Mutational analysis of an antibody Fv designed against a DUF1659 protein

The target was a DUF1659 domain-containing protein from Lactobacillales, and the sequence used may represent a single domain. Its binding site comprised a largely hydrophobic helical surface, neighboring strands and an acidic loop. All structures and binding effects described here were computed, and none has been tested experimentally.

Target sequence: MKNFESAKLELTYLNVETDKETRITLNGLIENPDTDKVNALALALSDLIEDAFTGAEAVERYTVA

Starting Fv: VH: QVQLQQPGSELVRPGASVKLSCKASGYNFTRSAMHWVKQRPGQGLEWIGNIFPGAEFINYNEKFKRKATLTVDTSSNTAYMELSSLTSEDSAVYFCTVLHKGYWGQGTSVTVSS VL: DVVMTQTPLSLPVSLGDQASISCRSSQSFDPDDKSYFLHWYLQKPGQSPKLLIYKVSNRASGVPDRFSGSGSGTDFTLKISRVEAEDLGVYFCSQDSLFSATFGGGTKLEIK

Predicted starting complex, target first:
């Protein structure tokens, strides 16, 4: 049996003028985050930091016994 | 022409709750966090918390975590803050704001009196 | 938790003077760290705060060029090259992270 333990979300951004990447990590997420809410947050953070949103990865950890 | 519309005043009794509104217009409501700020008469600014409206992702100053509840209604572009268990220490002006853009409501003056 | 310490608490001036207000952060700002943004606001009596400077040194729209912001690391400064009557009021710095904000205690700019 599989038991959810934790999740984190890694958002990546690119400054198109400098080619520098920025990663923002959110820890302590619930299982199976809503993709519309993830995109809304990512866009709000993109506006704040003035870098282009390039991708999101969710990493979920489970115990199997 | 960005506007954050707040009611001017609220008179409430000790122990009650009040729900303050902030209606946004003139910018994309879901693209910016809405912040709430407290100011007692003649005093500085205290950050209460923020909400990212599209995500409904909420962050609180620990001091206010059991006092304030932040919500939004994205269909009406309105942010809300409910203050519970009111005491005289809660008498203040409360602003909604998009800090990094410099958008500020005019503030709601909350008066807690018996 | 970030603490913003503002000095002086009161700054008496004559019109035409240069004024300088300091804000110190308990955490160092790395210029490449986009998790922290420092802003300056002016609040006049009975009004909402007005954004003057965002992200350390950028003047907000309509703000005169006599206002300038500078600083790095933990130490930040707002300068007014020639104080005018309309500049009187209380100045606040703020640190705005992605998920929190903190204000300095304020500096009252007032006539001697």
């Amino acid at each position: 049996m599989k038991n959810f333990e934790s999740a984190k979300l890694e958002l990546t951004y690119l400054n198109v003028e400098t080619d520098k990447e920025t990663r923002i990590t959110l820890n302590g997420l619930i299982e199976n985050p809503d993709t519309d809410k993830v995109n809304a947050l990512a866009l709000a953070l993109s506006d704040l930091i003035e870098d282009a949103f390039t991708g999101a990865e969710a990493v979920e950890r489970y115990t199997v016994a | 022409q960005v506007q954050l519309q707040q009611p001017g005043s609220e008179l409430v009794r000790p122990g009650a709750s009040v729900k303050l509104s902030c209606k946004a217009s003139g910018y994309n409501f879901t693209r910016s966090a809405m912040h709430w700020v407290k100011q007692r008469p003649g005093q500085g600014l205290e950050w209460i918390g923020n909400i990212f409206p599209g995500a409904e992702f909420i962050n609180y100053n620990e001091k206010f975590k059991r006092k304030a509840t932040l919500t939004v209604d994205t269909s009406s572009n309105t942010a809300y803050m409910e203050l519970s268990s009111l005491t005289s220490e809660d008498s203040a002006v409360y602003f909604c704001t998009v800090l990094h853009k410099g958008y500020w409501g005019q503030g709601t003056s909350v008066t807690v009196s018996s | 938790d970030v603490v913003m310490t503002q000095t002086p608490l009161s700054l008496p001036v004559s019109l035409g003077d240069q004024a300088s207000i300091s804000c110190r952060s308990s955490q160092s700002f790395d210029p490449d760290d986009k998790s922290y943004f420092l802003h300056w606001y002016l609040q006049k009596p009975g009004q909402s705060p007005k954004l003057l400077i965002y992200k350390v040194s950028n003047r907000a729209s309509g703000v005169p060029d006599r206002f300038s912001g500078s600083g790095s690391g933990t130490d930040f400064t707002l300068k007014i090259s020639r104080v005018e009557a309309e500049d009187l009021g209380v100045y606040f710095c703020s640190q705005d992270s992605l998920f929190s904000a903190t204000f300095g205690g304020g500096t009252k700019l007032e006539i001697k």

Residues are numbered sequentially along each chain, not by an antibody scheme. Binder residues are marked heavy or light, and all others belong to the target. The site included helical K37, A40, L41, L43, A44, L45, D47, L48 and I49, strand residues I24 and L26, and loop residues E50 and D51. Each variant was made from, and compared with, the running best, initially the starting Fv.

1. F to V at both heavy position 57 (CDR-H2) and light position 37 (CDR-L1) was predicted to be damaging. Heavy F57 had rested against L41, which valine only grazed. Light F37 had covered L48 and I49, whereas valine made no stable contact, and light F99 also lost L45. The shorter side chains probably could not reach these hydrophobic patches.

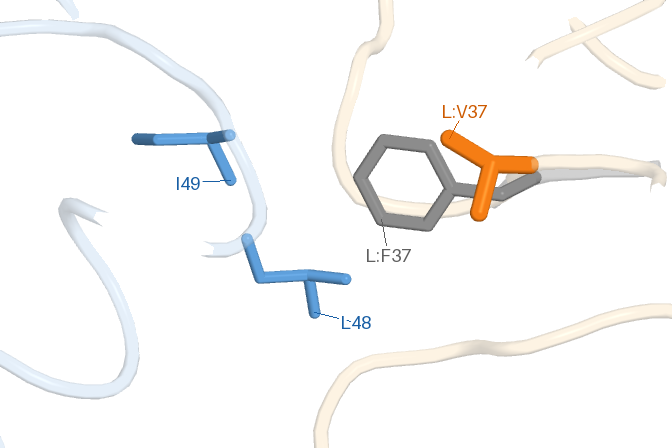
Light F to V at position 37 beside target L48 and I49, with the old side chain gray, the new one orange and target residues blue. Here and below, any dashes link polar atoms that lie close in one sampled model; the text follows the consensus of the predictions, so the two can differ.

2. Heavy R to L at position 31 (CDR-H1), G to N at 54 and A to Q at 55 (both CDR-H2), with light F to I at 99 (CDR-L3), were predicted to be severely damaging. Heavy R31 had contacted L43, heavy G54 and A55 had lain near K37, and light F99 had met L26 and L45. The variant could not be placed reliably on the target, leaving the cause unresolved.

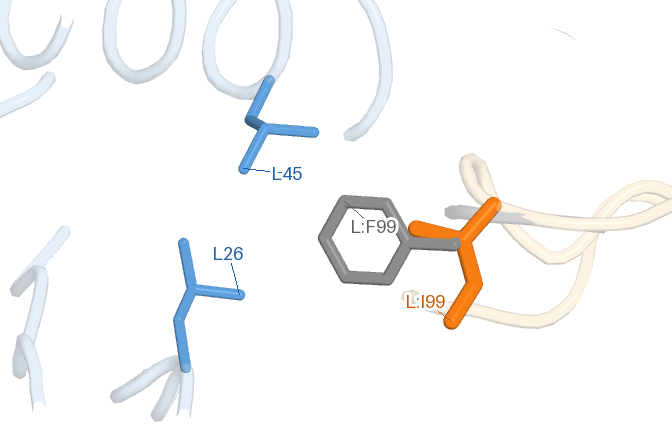
Light F to I at position 99, overlaid on the earlier design's pose, with target L26 and L45.

3. An advantage was predicted for heavy H to N at position 100 (CDR-H3) with light A to S at 101 (CDR-L3), and this variant became the running best. Heavy N100 kept the histidine's contact with L48 but lost its hydrogen bond to D47. Neither residue at light position 101 engaged the target consistently, so the contacts did not explain the gain.

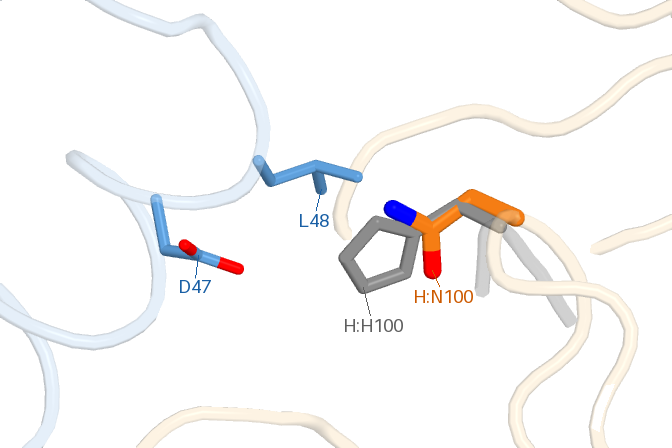
Heavy H to N at position 100 with target D47 and L48.

4. Heavy R to K at position 31 with G to Q at 54 was predicted to be strongly damaging. The lysine gave up L43 and only brushed A44. The glutamine leaned on A40, which glycine had skimmed along with K37. Light F99 gained I24, while light K34 lost its packing against D51. Weaker coverage of L43 or crowding at heavy position 54 may have contributed.

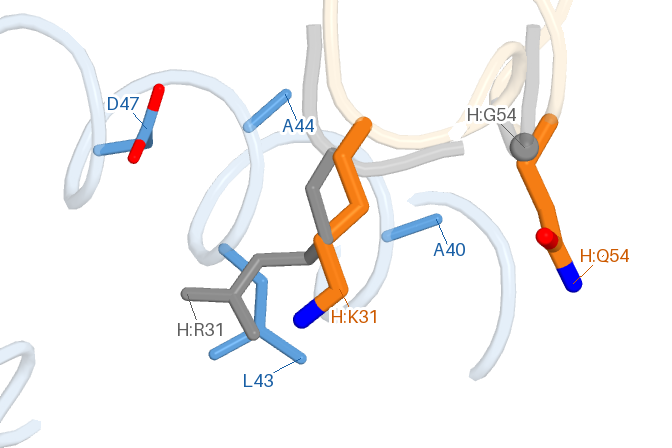
Heavy R to K at position 31 and G to Q at 54 near target A40, L43, A44 and D47.

5. Heavy G to A at position 54 and E to G at 56, with light F to Y at 37 and L to P at 98, were predicted to be highly damaging. No dependable binding arrangement emerged. Light L98 had bridged I24, L45 and L48, and proline might have shortened that reach or distorted CDR-L3, although the mutations could not be judged separately.

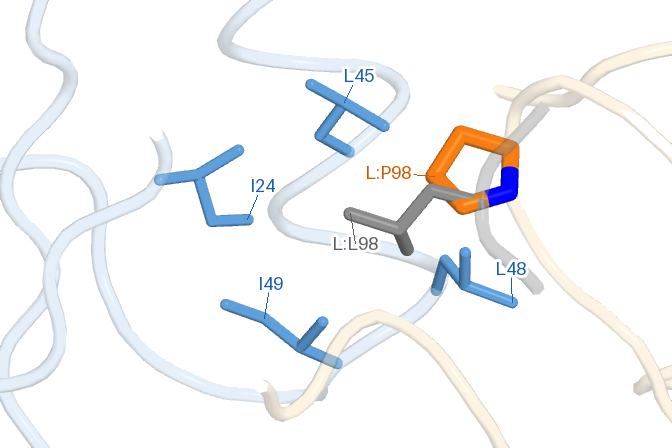
Light L to P at position 98 with target I24, L45, L48 and I49.

6. For heavy G to M at position 54 with light F to I at 99, the prediction was severe damage. The position of the Fv became uncertain. Methionine added bulk beside K37 and A40, and isoleucine removed the aromatic ring from L26 and L45. Either could have disturbed the fit.

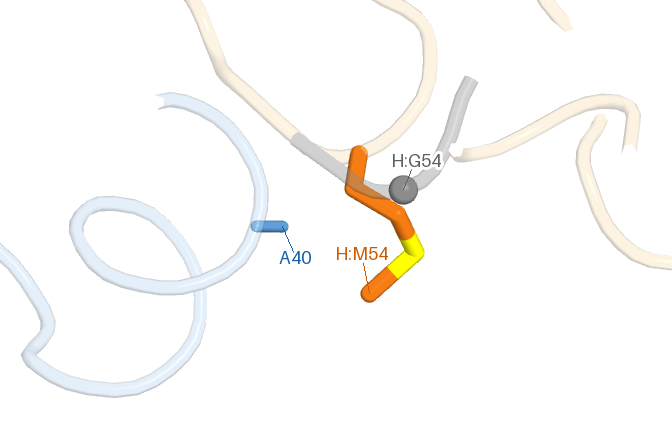
Heavy G to M at position 54 beside target A40.

7. Heavy R to F at position 31 with P to T at 53 was predicted to be advantageous, and both mutations were carried forward. Heavy F31 retained L43 and added A40, plausibly because a nonpolar ring suited this patch better than a charged side chain. Heavy position 53 remained without lasting target contact but could have altered the loop. Elsewhere, heavy F52 gained L48 as light F37 lost it.

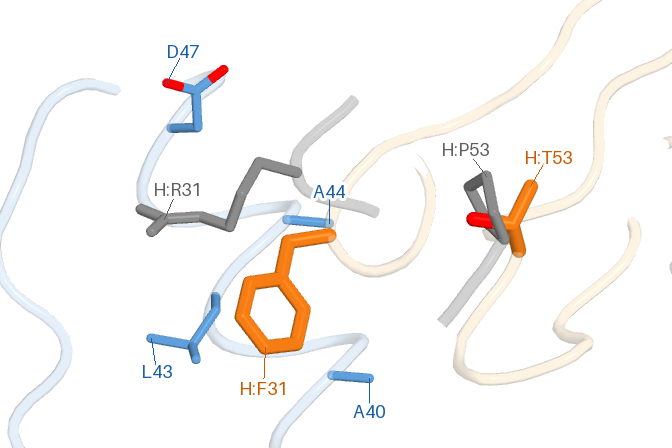
Heavy R to F at position 31 and P to T at 53 with target A40, L43, A44 and D47.

8. Heavy F to T at position 31, A to Q at 55 and F to L at 57, with light K to F at 34, were predicted to be very damaging. Modeling gave no trustworthy complex. The variant removed the rings that had met A40, L43 and L41, as well as the charge that had paired light K34 with D51, so several causes were plausible.

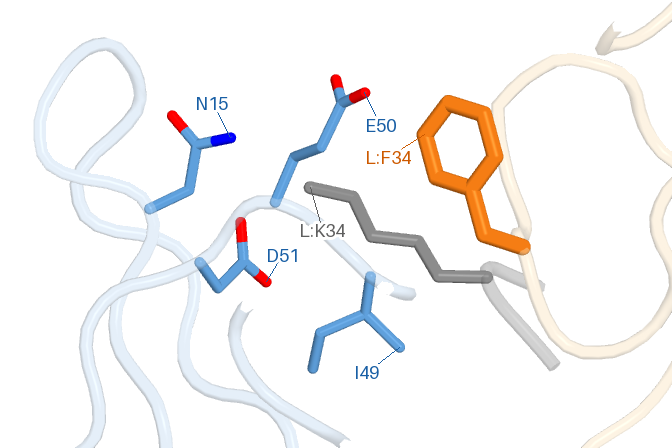
Light K to F at position 34, overlaid on the earlier design's pose, with target N15, I49, E50 and D51.

9. Severe damage was predicted for heavy A to T at position 55 with light F to M at 99. The Fv could not be positioned with confidence. Heavy A55 had nestled against K37 and L41, where a branched side chain may not have fitted. Flexible methionine may also have been a poor substitute for the ring against L26 and L45.

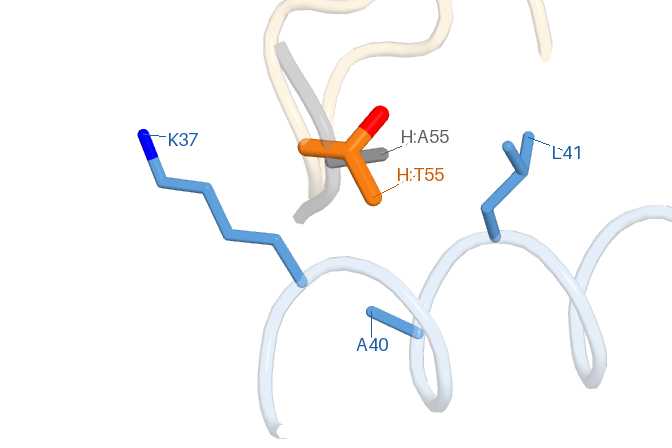
Heavy A to T at position 55 with target K37, A40 and L41.

10. Heavy F to Y at position 31 with G to W at 54 was predicted to be damaging. Tyrosine preserved the contacts with A40 and L43, while tryptophan pressed on A40, which glycine had scarcely reached. The contacts alone did not explain the decline, though the loop may have needed glycine's small size or backbone freedom.

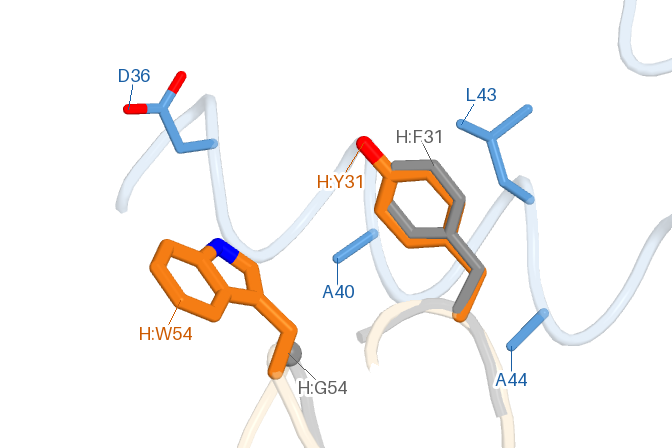
Heavy F to Y at position 31 and G to W at 54 with target D36, A40, L43 and A44.

11. The combination of heavy A to V at position 55 and E to N at 56 was predicted to be strongly damaging. No reliable placement was found. In the running best, heavy E56 formed a salt bridge with K37, which neutral asparagine could not reproduce. Valine may also have crowded K37 and L41.

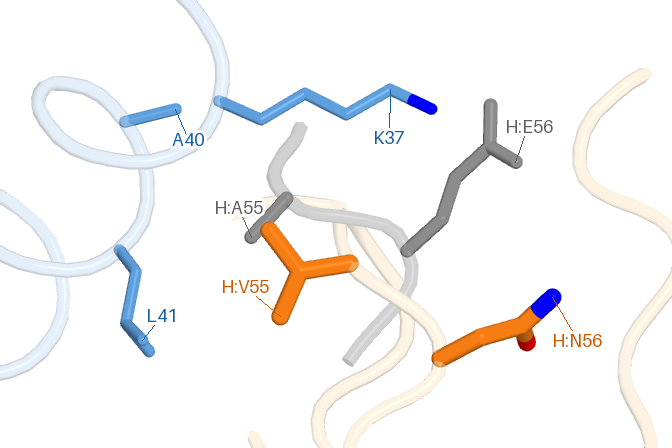
Heavy A to V at position 55 and E to N at 56 with target K37, A40 and L41.

12. Heavy F to Y at position 31, S to T at 32 and F to W at 52, with light D to K at 32, were predicted to be highly damaging. Heavy Y31 now only skimmed L43 and A44, and heavy T32, like serine, grazed A44. Heavy W52 held L41, A44 and L45 but lost L48, which light F37 regained. Light K32 lacked the aspartate's faint contact with K20, and light F99 lost L45. The larger heavy-chain residues may have shifted the Fv along the helix.

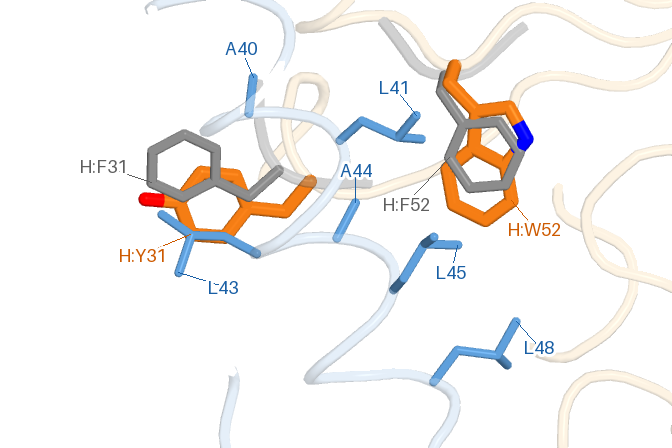
Heavy F to W at position 52 and F to Y at 31 with target A40, L41, L43, A44, L45 and L48.

13. Heavy S to T at position 32 with light L to I at 98 was predicted to be severely damaging. The marginal contact of heavy position 32 with A44 was unchanged. Light I98 kept L45 and L48 but lost I24, and L48 passed from heavy F52 to light F37. Branching near the backbone at either mutated position may have spoiled a close fit.

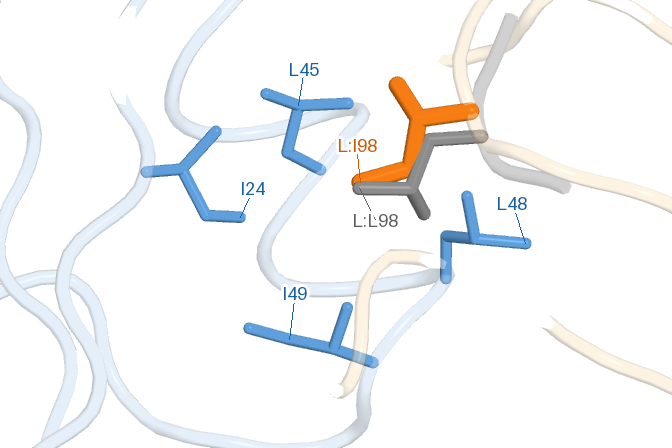
Light L to I at position 98 with target I24, L45, L48 and I49.

14. Heavy F to Y at position 57, with light Y to S at 36, S to D at 97 and F to W at 99, was predicted to be advantageous, giving a new running best. Light W99 added I24 to L26 and L45, heavy Y57 switched from L41 to L26, and heavy F52 lost L48. Light positions 36 and 97 had no persistent target contact before or after. Broader aromatic coverage of the strand residues was a plausible cause, but no mutation was isolated.

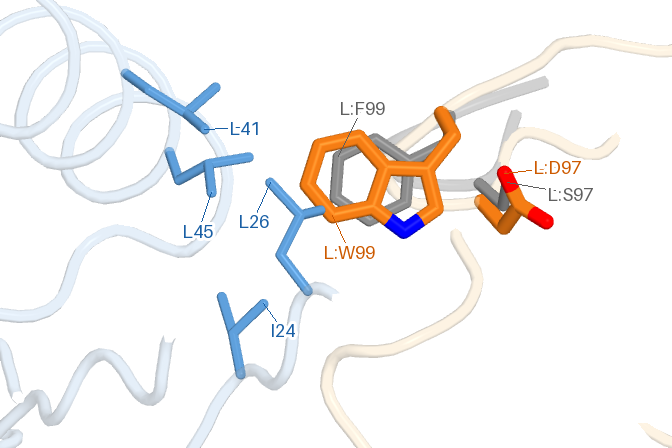
Light F to W at position 99 and S to D at 97 with target I24, L26, L41 and L45.

15. Heavy T to D at position 30 with Y to H at 57 was predicted to be tolerated, with essentially no change, and was not carried forward. Heavy position 30 still only brushed A40, and histidine maintained the contact with L26, suggesting that either ring could serve. Light W99 gained L41 while heavy A55 lost K37.

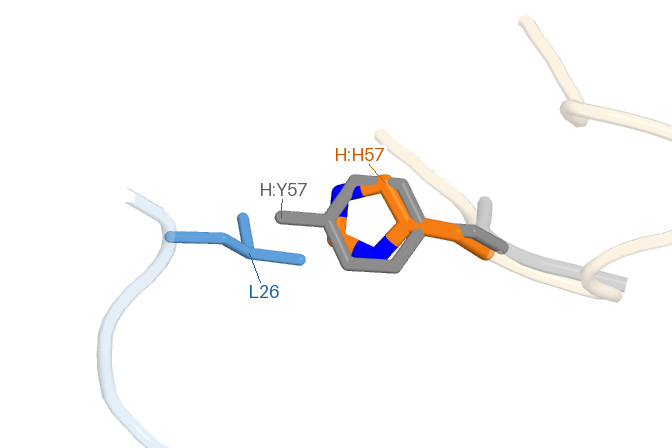
Heavy Y to H at position 57 beside target L26.

16. Heavy S to T at position 32, G to H at 54 and E to V at 56, with light Y to H at framework position 54, were predicted to be very damaging. Heavy T32 still grazed A44, heavy H54 lay against A40, and light H54 lost a slight contact with E50. Heavy V56 kept only a glancing contact with K37, and the lost salt bridge may have compounded crowding near the helix.

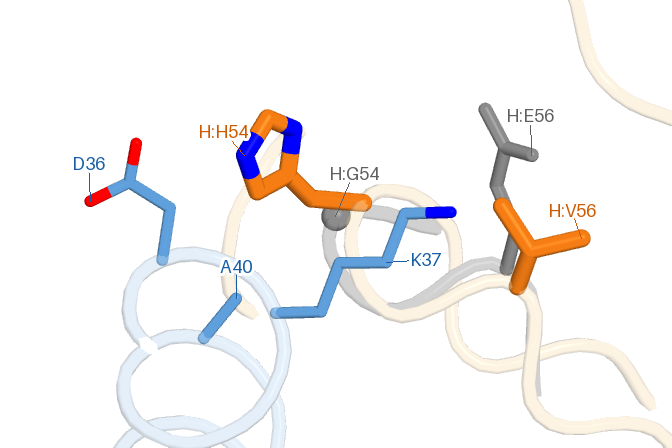
Heavy G to H at position 54 and E to V at 56 with target D36, K37 and A40.

The overall best was variant 14, which also carried the mutations of variants 3 and 7. It was predicted to bind far better than the starting Fv, with a confidently modeled interface.

Final Fv: VH: QVQLQQPGSELVRPGASVKLSCKASGYNFTFSAMHWVKQRPGQGLEWIGNIFTGAEYINYNEKFKRKATLTVDTSSNTAYMELSSLTSEDSAVYFCTVLNKGYWGQGTSVTVSS VL: DVVMTQTPLSLPVSLGDQASISCRSSQSFDPDDKSSFLHWYLQKPGQSPKLLIYKVSNRASGVPDRFSGSGSGTDFTLKISRVEAEDLGVYFCSQDDLWSSTFGGGTKLEIK

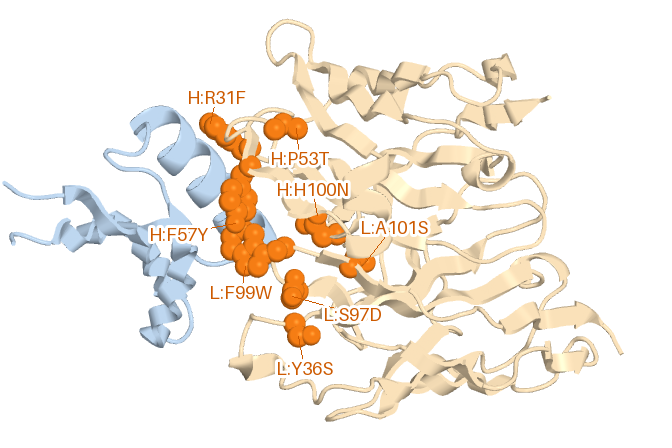
The final complex, with the target pale blue, the binder pale orange and side chains that differ from the start as orange spheres.

The predictions favored a hydrophobic center bordered by complementary charges. Aromatic residues covered much of the center: heavy F31 on A40 and L43, heavy F52 on L41, A44 and L45, heavy Y57 on L26, light F37 on L48, and light W99 on I24, L26 and L45. Light L98 linked I24 to L45 and L48, and heavy N100 also met L48. At the border, acidic heavy E56 paired with K37, while heavy K101, light K55 and light K34 paired with D47, E50 and D51, respectively. The two light-chain lysines also hydrogen-bonded to the backbone at L48 and I49.

The predictions also favored keeping heavy S32, G54 and A55 small, as every variant that enlarged one fared worse. They argued against replacing the interface rings with non-aromatic side chains, changing light L98, or removing the charge of heavy E56 or light K34. Because every variant combined mutations, these preferences remain inferences from recurring patterns.